# Designing a nanobody against a Streptomyces peptidase inhibitor

The target is a Streptomyces peptidase inhibitor, possibly just one domain of it: MRRRSLGVLAAAGALAASVGVSAPASADVSHPTCPRGAFCAYSATFEGGRLLLATQANWSGTLTNVQSTFNNGYPDPGADHVQLGYTAGGVSYSTCIHYAPGSGQYAHQWNNITIKSVRWRGEC

The starting nanobody, numbered sequentially along its chain: QVQLVESGGGLVQPRGSLRLSCAASGFISKIYLMSWYRQAPGKEREMVSTIDYKTGGGNYSDSVKGRFTISRDNAKNTVYLHMNSLKPEDTAVYYCNAATGRGFPWGQGTQVTVSS

Modelled complex:
């Protein structure tokens, strides 16, 4: 299972996220309000306003007034992308969101969407 | 820098109630959200509820909406999960978590068991 399951089993944390590679980490995106490992949703564009959701696990619900999102998930094959379910203008959509780092692929600006689900997954 | 301590788990009959507590200490001025997660044996962990630490506004997953309420006591730096109308499928280890500017600390977990 994705790293969200592993957090239950280990006091040692996310050992699966390291996968034993010793190469220099790619430039990690240090984010002042979205903790590493989380998918985050905000009430204003460019991760502004209030942090509305920061989840390391799957979630289904209704989260209104979302203007931006940021996927700060750890690299973890099978569990690092987010399938985001949302509504806009009364219509349901689903899209796959890449994890940080990578310019423009993990940070999204939205036009006031309602998030209905966050599902951690593998590659888009 | 933030420590979280959970309490209040236990054994309860169906349709019963429990209140879980998550006491925060340390550098608490940097907490943005406090959240409850749960994990039942053989199932994926899920987020149950989250509260905006400043405003007290709460959000709930579909699985608990209408039955659970999240609240905060600022004087005690404690977040509560009030669980009502409990069902056997609510049986899980419940974890408290904080979204902070400096990390994502977790509590140790507290077991909730709803007898069938």
């Amino acid at each position: 299972m994705r790293r969200r399951s592993l957090g239950v089993l280990a006091a040692a944390g996310a050992l699966a996220a390291s996968v034993g590679v010793s190469a220099p980490a790619s430039a990690d995106v240090s984010h002042p309000t979205c903790p590493r490992g989380a998918f985050c949703a905000y009430s204003a564009t460019f991760e502004g306003g209030r942090l509305l959701l920061a989840t390391q696990a799957n979630w289904s619900g209704t989260l209104t007034n979302v203007q931006s999102t940021f996927n700060n998930g750890y690299p973890d094959p099978g569990a690092d992308h987010v399938q985001l379910g949302y509504t806009a203008g009364g219509v349901s959509y689903s899209t796959c969101i890449h994890y940080a780092p990578g310019s423009g692929q993990y940070a999204h600006q939205w036009n006031n969407i309602t998030i209905k689900s966050v599902r951690w997954r593998g590659e888009c | 820098q933030v420590q979280l301590v959970e309490s209040g788990g236990g054994l309860v009959q169906p349709r019963g109630s429990l209140r879980l507590s998550c006491a925060a200490s340390g550098f608490i001025s940097k907490i943005y959200l406090m959240s409850w997660y749960r994990q039942a044996p053989g199932k994926e962990r899920e987020m149950v509820s989250t509260i905006d630490y400043k405003t007290g506004g709460g959000n709930y997953s579909d699985s608990v909406k209408g039955r659970f309420t999240i609240s905060r006591d600022n004087a005690k730096n404690t977040v509560y999960l009030h669980m009502n109308s409990l069902k056997p499928e609510d049986t899980a280890v419940y974890y408290c978590n904080a979204a902070t500017g400096r990390g994502f600390p977790w509590g140790q977990g507290t077991q909730v068991t709803v007898s069938s």

All structures and outcomes here come from computed predictions, and none has been measured.

## The CDR loops and target residues 33 to 56

Q: The binder's Tyr32, in CDR1, rests against target Thr33 and Leu51, while its Lys54, in CDR2, only grazes target Arg50. What would you expect from Tyr32Leu with Lys54Glu?

A: Expect stronger binding, the prediction says. Leu32 keeps both contacts, and Glu54 forms a salt bridge with Arg50. Turning like charges into opposite ones plausibly helps, though the two mutations are not separated. This variant becomes the working design.

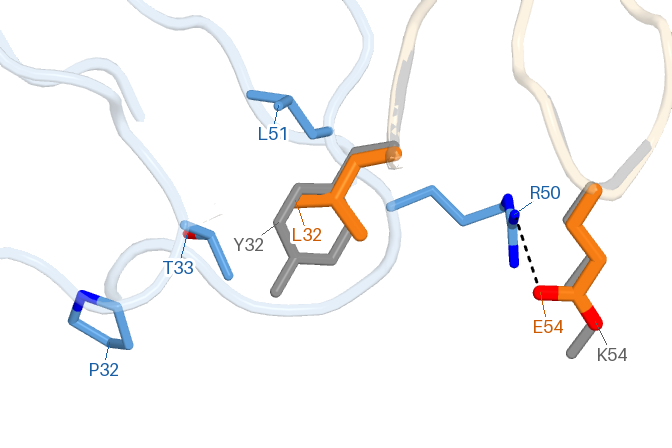
Tyr32Leu and Lys54Glu near target Thr33, Arg50 and Leu51, with old side chains gray, new ones orange and target residues blue. Throughout, dashed lines are the polar contacts of just the one model drawn; some don't hold up in repeat predictions, and the text doesn't count them.

Q: The binder's Leu33 lies against target Leu51, Leu53 and Ala54, and its Phe104, in CDR3, against target Pro35, Ala38, Ala54 and Gln56. Where does Leu33Phe with Phe104Tyr land relative to the working design?

A: Far below it, as computed. The model cannot place this binder reliably. Both side chains grow, so crowding is possible, but either could be responsible.

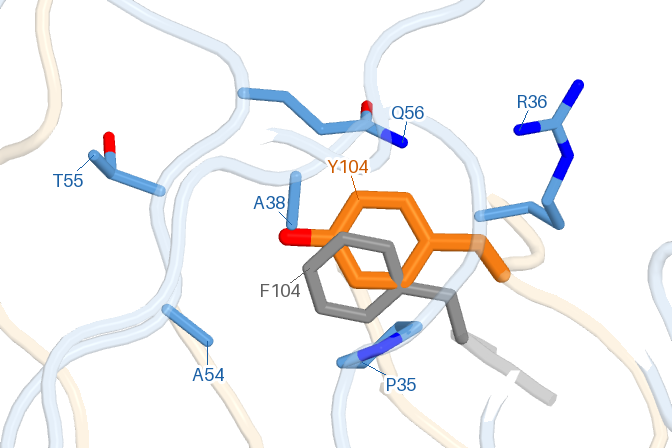
Phe104Tyr beside target Pro35, Ala38, Ala54 and Gln56.

Q: The binder's Leu32 touches target Thr33 and Leu51, and its Thr55, in CDR2, leans on target Arg50. Are Leu32Val and Thr55Gly tolerated without loss of affinity?

A: No, predicted affinity falls sharply. Val32 reaches only Leu51, Gly55 hardly meets Arg50, and binder Ala99 loses target Pro35. Shortening two side chains probably leaves the surfaces less well matched.

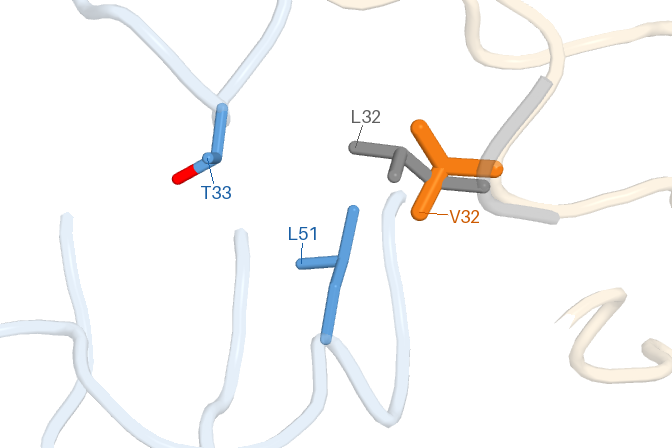
Leu32Val with target Thr33 and Leu51.

Q: The binder's Asp52, in CDR2, forms a salt bridge with target Arg50. Does binding get worse or better with Asp52Ser?

A: Worse, most likely, going by the model. Ser52 makes no lasting contact with the target. A neutral hydroxyl cannot replace the charge pairing, which suggests that this bridge matters even with binder Glu54 nearby.

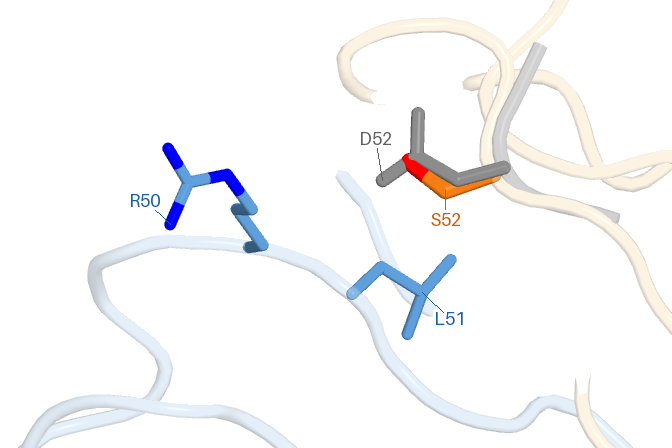
Asp52Ser near target Arg50 and Leu51.

Q: What would you expect from Leu33Lys with Asp52Asn, which alter both the binder's contact with target Leu51, Leu53 and Ala54 and its salt bridge to target Arg50?

A: Expect much weaker binding in the model, which finds no dependable arrangement for the pair. Lysine brings a charge to a hydrophobic patch, and asparagine removes one that pairs with Arg50. Both could plausibly hurt.

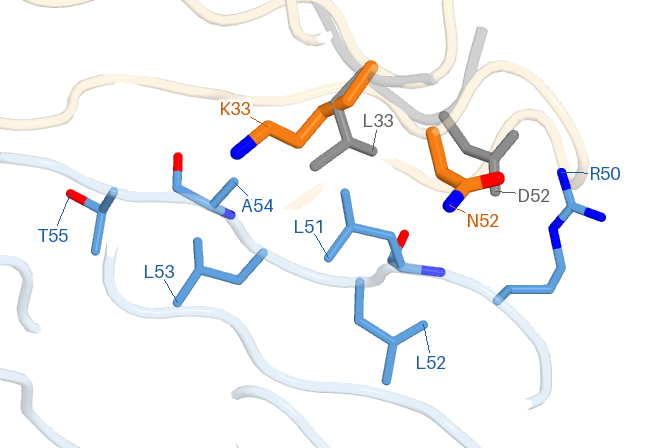
Leu33Lys and Asp52Asn, laid onto the earlier design's pose, beside target residues Arg50 through Thr55.

Q: The binder's Gly103, in CDR3, just brushes target Pro35. Where does Gly103Arg land?

A: On par with the working design, by prediction. Arg103 also only brushes Pro35, so it probably has room without having a partner. Binder Arg102 gains a hydrogen bond to target Ser30, to no evident benefit, and Gly103 stays.

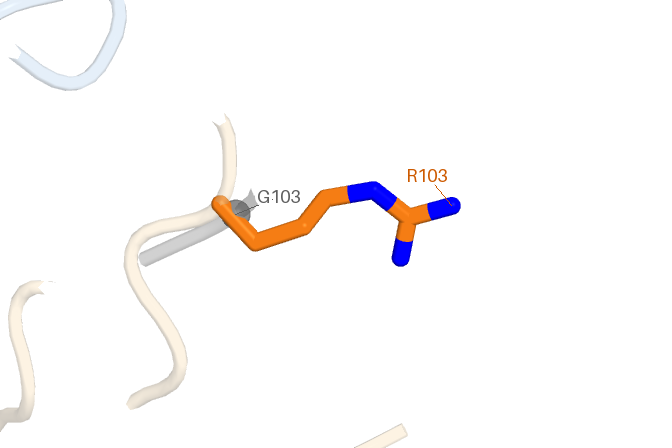
Gly103Arg, with no target residue close enough to be drawn.

Q: The binder's Asn59, in CDR2, skims target Thr62 and Leu63, and its Gly101, in CDR3, skims target His31, Pro32 and Thr33. Are Asn59Phe and Gly101Met tolerated together?

A: No, much of the predicted affinity is lost. Phe59 meets target Leu52 and Leu63, and Met101 meets target Thr33 and Pro35, but the binder shifts. Despite some further new contacts, its Leu32 leaves target Thr33, its Leu33 leaves target Ala54, and its framework Tyr37 loses a hydrogen bond to the Ala54 backbone. The added bulk seems to displace a better fit.

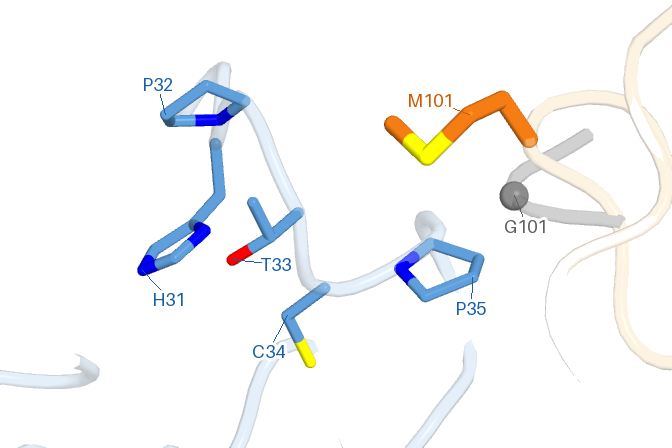
Gly101Met near target residues His31 through Pro35, with the old binder laid onto the new pose.

Q: Does binding get worse or better when the binder's Asp52, paired with target Arg50, is lengthened by Asp52Glu?

A: Most likely neither, the model suggests. Glu52 lies along Arg50 and keeps the salt bridge, while binder Glu54 loses its own. The position appears to accept either acid, and Asp52 is retained.

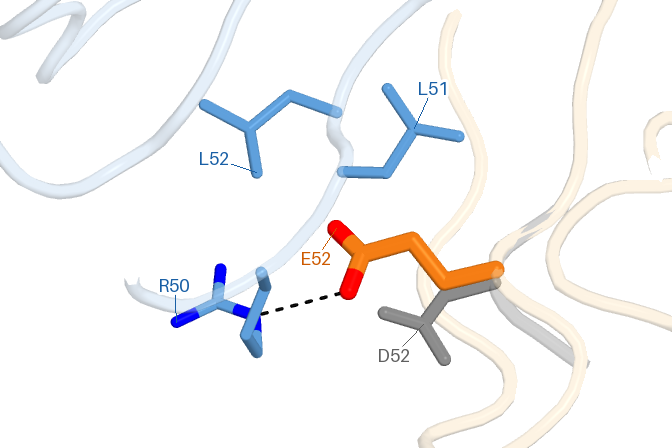
Asp52Glu beside target Arg50, Leu51 and Leu52.

Q: The binder's Leu32 spans target Thr33 and Leu51. What would you expect from Leu32Val alone?

A: Expect weaker binding, as modelled. Valine keeps Leu51 but seems too short to reach Thr33. The loss was larger when Thr55Gly came with it, which suggests that the glycine carried a cost of its own.

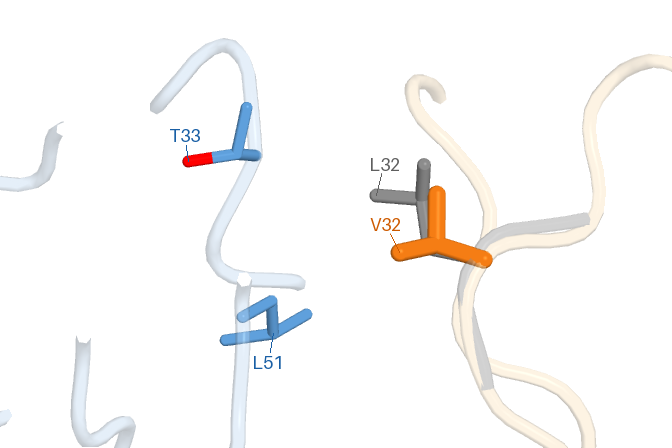
Leu32Val between target Thr33 and Leu51.

Q: The binder's Glu54 pairs with target Arg50, and its Phe104 covers target Pro35, Ala38, Ala54 and Gln56. Where does Glu54Gly with Phe104Lys land?

A: Below the working design in predicted binding. Gly54 cannot make the salt bridge, and Lys104 has only a faint contact with Gln56. The missing acid or the new charge near a largely nonpolar patch could each account for the drop.

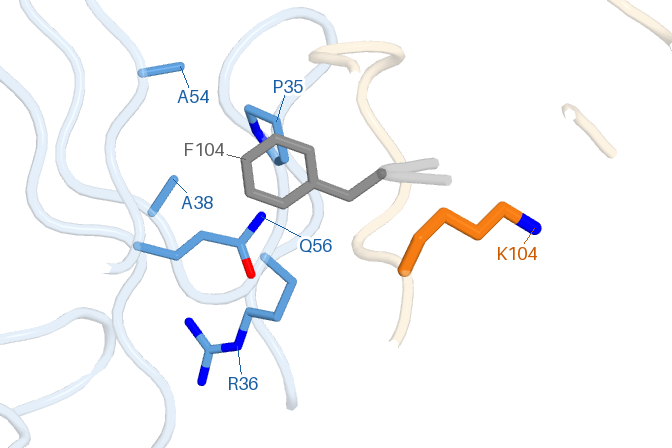
Phe104Lys near target Pro35, Ala38, Ala54 and Gln56.

Q: The binder's Leu33 and Phe104 both touch target Ala54, the first also meeting target Leu51 and Leu53, the second Pro35, Ala38 and Gln56. Are Leu33Asn and Phe104Ser tolerated?

A: No, the predicted loss is large, and no trustworthy complex emerges. Making two hydrophobic residues polar probably removes much of the reward for burying this surface, though their shares are unknown.

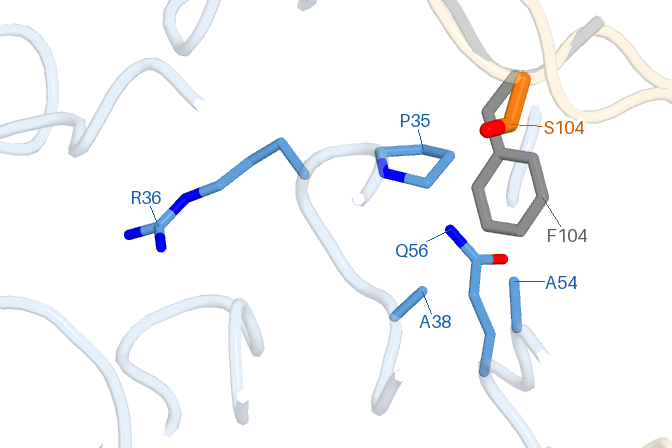
Phe104Ser, laid onto the earlier design's pose, near target Pro35, Ala38, Ala54 and Gln56.

Q: Does binding get worse or better with Phe104Leu, which replaces the binder's ring against target Pro35, Ala38, Ala54 and Gln56 with a smaller hydrophobic group?

A: Better, most likely, according to the prediction. Yet Leu104 holds no consistent contact with the target, so the contacts do not explain the gain. The ring is evidently dispensable in the model, and Leu104 joins the working design.

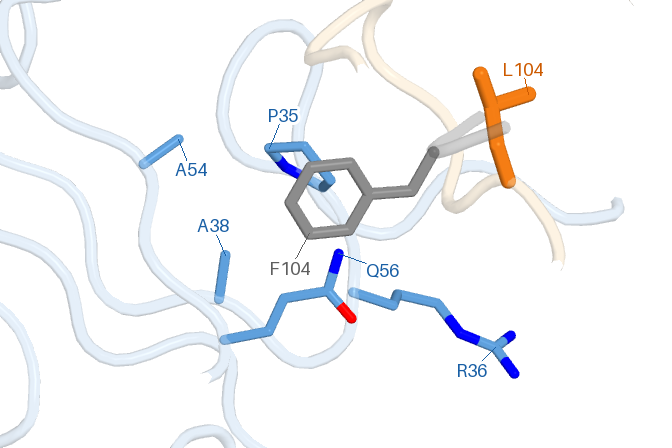
Phe104Leu with target Pro35, Ala38, Ala54 and Gln56.

## Around target Gln56 and Trp59

Q: The binder's Asn97, at the base of CDR3, lightly touches target Gln56. What would you expect from Asn97Asp?

A: Expect far weaker binding, as computed, with the binder's placement left uncertain. So light a contact does not explain this. Aspartate is nearly the same shape as asparagine, so the cause may be a negative charge in a sheltered spot, or the loss of a hydrogen bond donor.

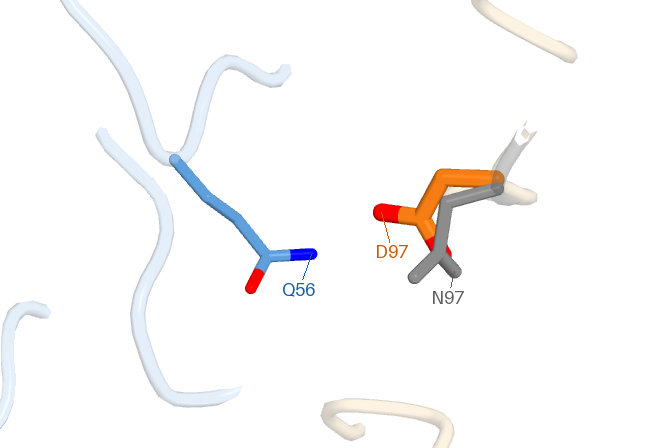
Asn97Asp, laid onto the earlier design's pose, beside target Gln56.

Q: The binder's Asn59 grazes target Trp59, Thr62 and Leu63, and its Arg102, in CDR3, grazes target Pro35. Where does Asn59Val with Arg102Lys land?

A: Above the working design in predicted binding. Val59 settles against target Trp59, while Lys102 stays as marginal as the arginine was. A compact hydrophobic group against the tryptophan ring is the more obvious explanation, but neither mutation is tried alone. Both are carried forward.

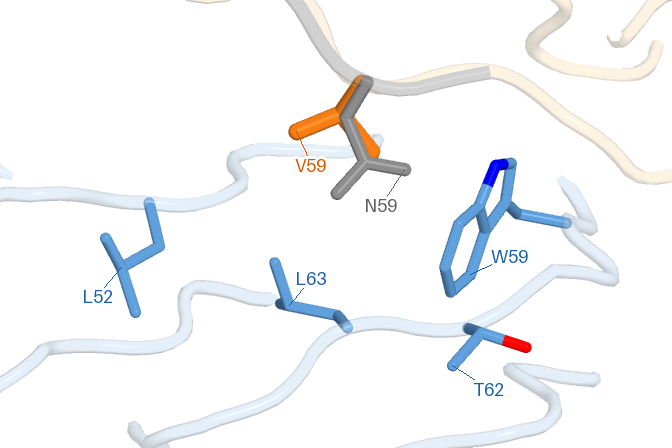
Asn59Val near target Leu52, Trp59, Thr62 and Leu63.

Q: The binder's Val59 now rests on target Trp59, and its Asn97 still skims target Gln56. Are Val59Ile and Asn97Asp tolerated together?

A: No, predicted affinity drops steeply, and the model settles on no reliable binding position. Asn97Asp did the same by itself, so this variant says little about isoleucine.

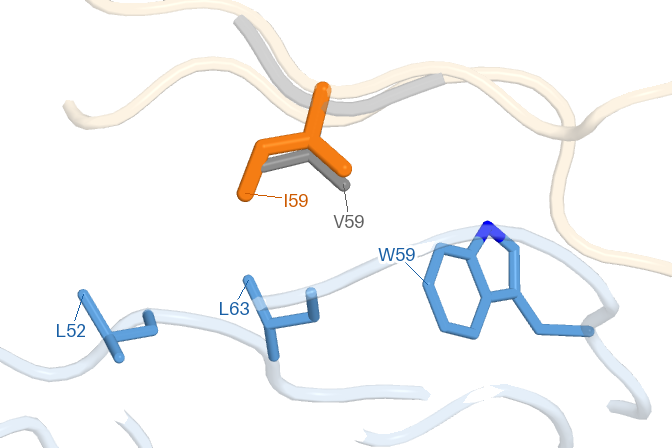
Val59Ile, laid onto the earlier design's pose, near target Leu52, Trp59 and Leu63.

## CDR1, CDR2 and the target's strands

Q: The binder's Leu33 contacts target Leu51, Leu53 and Ala54, and its Thr55 now only brushes target Arg50. Does binding get worse or better with Leu33Met and Thr55Tyr?

A: Worse, the model indicates. Met33 trades target Ala54 for Leu52, and Tyr55 lies against Arg50. Meanwhile, binder Tyr37 loses its hydrogen bond to the target Ala54 backbone, and binder Glu54 loses its salt bridge. The new packing apparently fails to repay those polar losses.

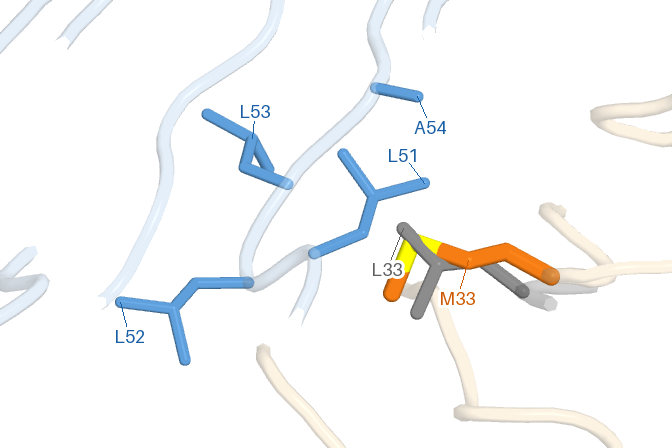
Leu33Met beside target Leu51, Leu52, Leu53 and Ala54.

Q: The binder's Leu32 touches target Thr33 and Leu51, and its Val59 touches target Trp59. What would you expect from Leu32Lys with Val59Asn?

A: Expect weaker binding, by prediction. Lys32 keeps only a trace of the Leu51 contact, and Asn59 exchanges the tryptophan for a hydrogen bond to the target Thr62 backbone. One new polar link seems not to make up for the packing lost at two sites.

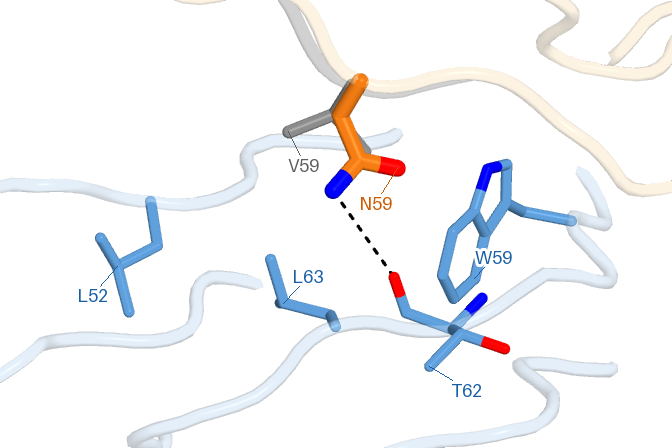
Val59Asn among target Leu52, Trp59, Thr62 and Leu63.

Q: Starting from those same contacts, binder Leu32 with target Thr33 and Leu51 and binder Val59 with target Trp59, where does Leu32Val with Val59Asn land?

A: Below the working design, as computed. Val32 again misses Thr33, and Asn59 merely skims target Leu52, Thr62 and Leu63. Because Leu32Val was already costly alone, this does not establish how much the valine at binder position 59 contributes.

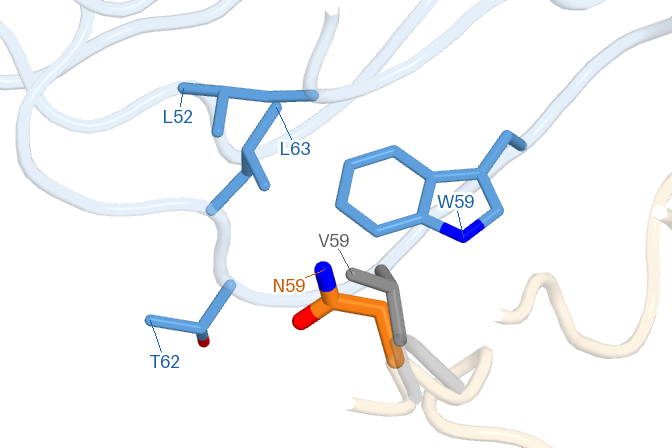
Val59Asn with target Leu52, Trp59, Thr62 and Leu63.

## CDR3 and the target loop from His31 to Pro35

Q: The binder's Gly101 lies loosely along target residues His31 through Pro35. Is Gly101Thr tolerated without loss of affinity?

A: Yes, with predicted affinity about unchanged. Thr101 only grazes target Pro32. Binder Leu104 takes over from Ala99 against target Pro35, binder Asn97 gains a hydrogen bond to target Gln56, and binder Thr55 closes on target Arg50. These adjustments seem to leave no net benefit, and Gly101 is kept.

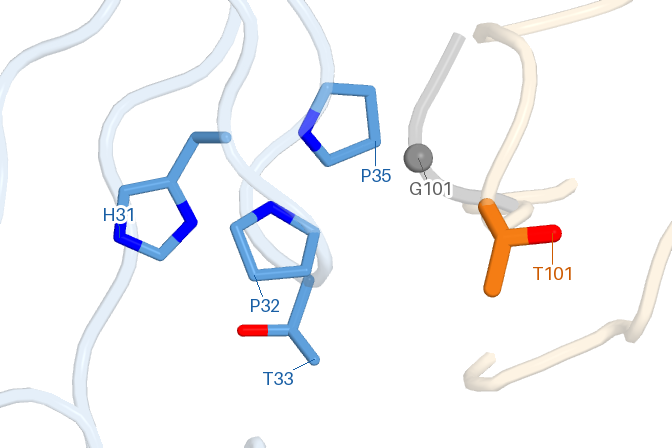
Gly101Thr near target His31, Pro32, Thr33 and Pro35.

## What this target asks of a binder

The best design carries Tyr32Leu, Lys54Glu, Asn59Val, Arg102Lys and Phe104Leu. It is predicted to bind far better than the starting nanobody, and its interface is modelled with confidence.

Its sequence is: QVQLVESGGGLVQPRGSLRLSCAASGFISKILLMSWYRQAPGKEREMVSTIDYETGGGVYSDSVKGRFTISRDNAKNTVYLHMNSLKPEDTAVYYCNAATGKGLPWGQGTQVTVSS

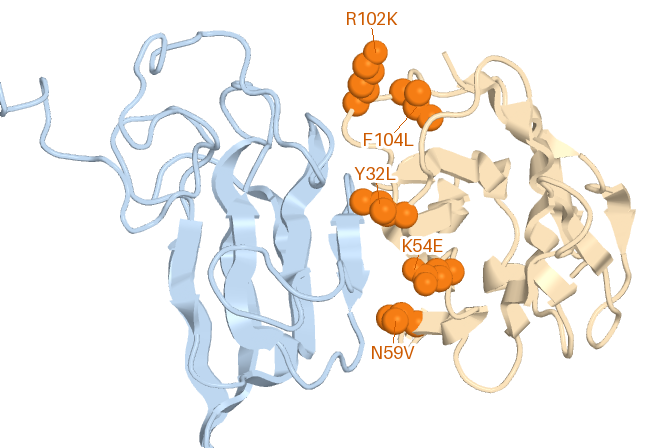
The whole final complex, with the target pale blue, the binder pale orange and side chains that differ from the start as orange spheres.

The predictions favor acids facing target Arg50. Aspartate or glutamate serves at binder position 52, and glutamate at 54 adds a second salt bridge alongside Asp52. They also favor moderately sized hydrophobic residues: binder Leu32 spanning target Thr33 and Leu51, binder Leu33 on target Leu51, Leu53 and Ala54, and probably binder Val59 on target Trp59. Every replacement for Leu33 fares worse, although each comes with a second mutation. In CDR3, Ala99 meets target Pro35, and leucine is preferred to phenylalanine at 104 for reasons the contacts leave open.

Much of the modelled interface rests on binder residues that are never varied, mostly in the framework. Tyr37 hydrogen bonds to the backbone of target Ala54 and Gln56, and Glu44 to target Asn58. Arg45 lies against target Ala57, and Trp106 against target Gln56. Met47 covers target Leu53, Thr55 and Trp59, while Met47 and Asp62 pair backbone to backbone with target Asn58 and Ser60, respectively.

The predictions argue against aspartate at binder position 97, losing the acid at 52 and shortening Leu32 to valine. Less directly, they disfavor glycine at 55, polar residues at 33 and added bulk at 59 and 101 together. Arginine at 103 and threonine at 101 are accepted without gain. Above all, they favor keeping the existing fit along the target's strands, since extra contacts do not help in the variants that disturb it.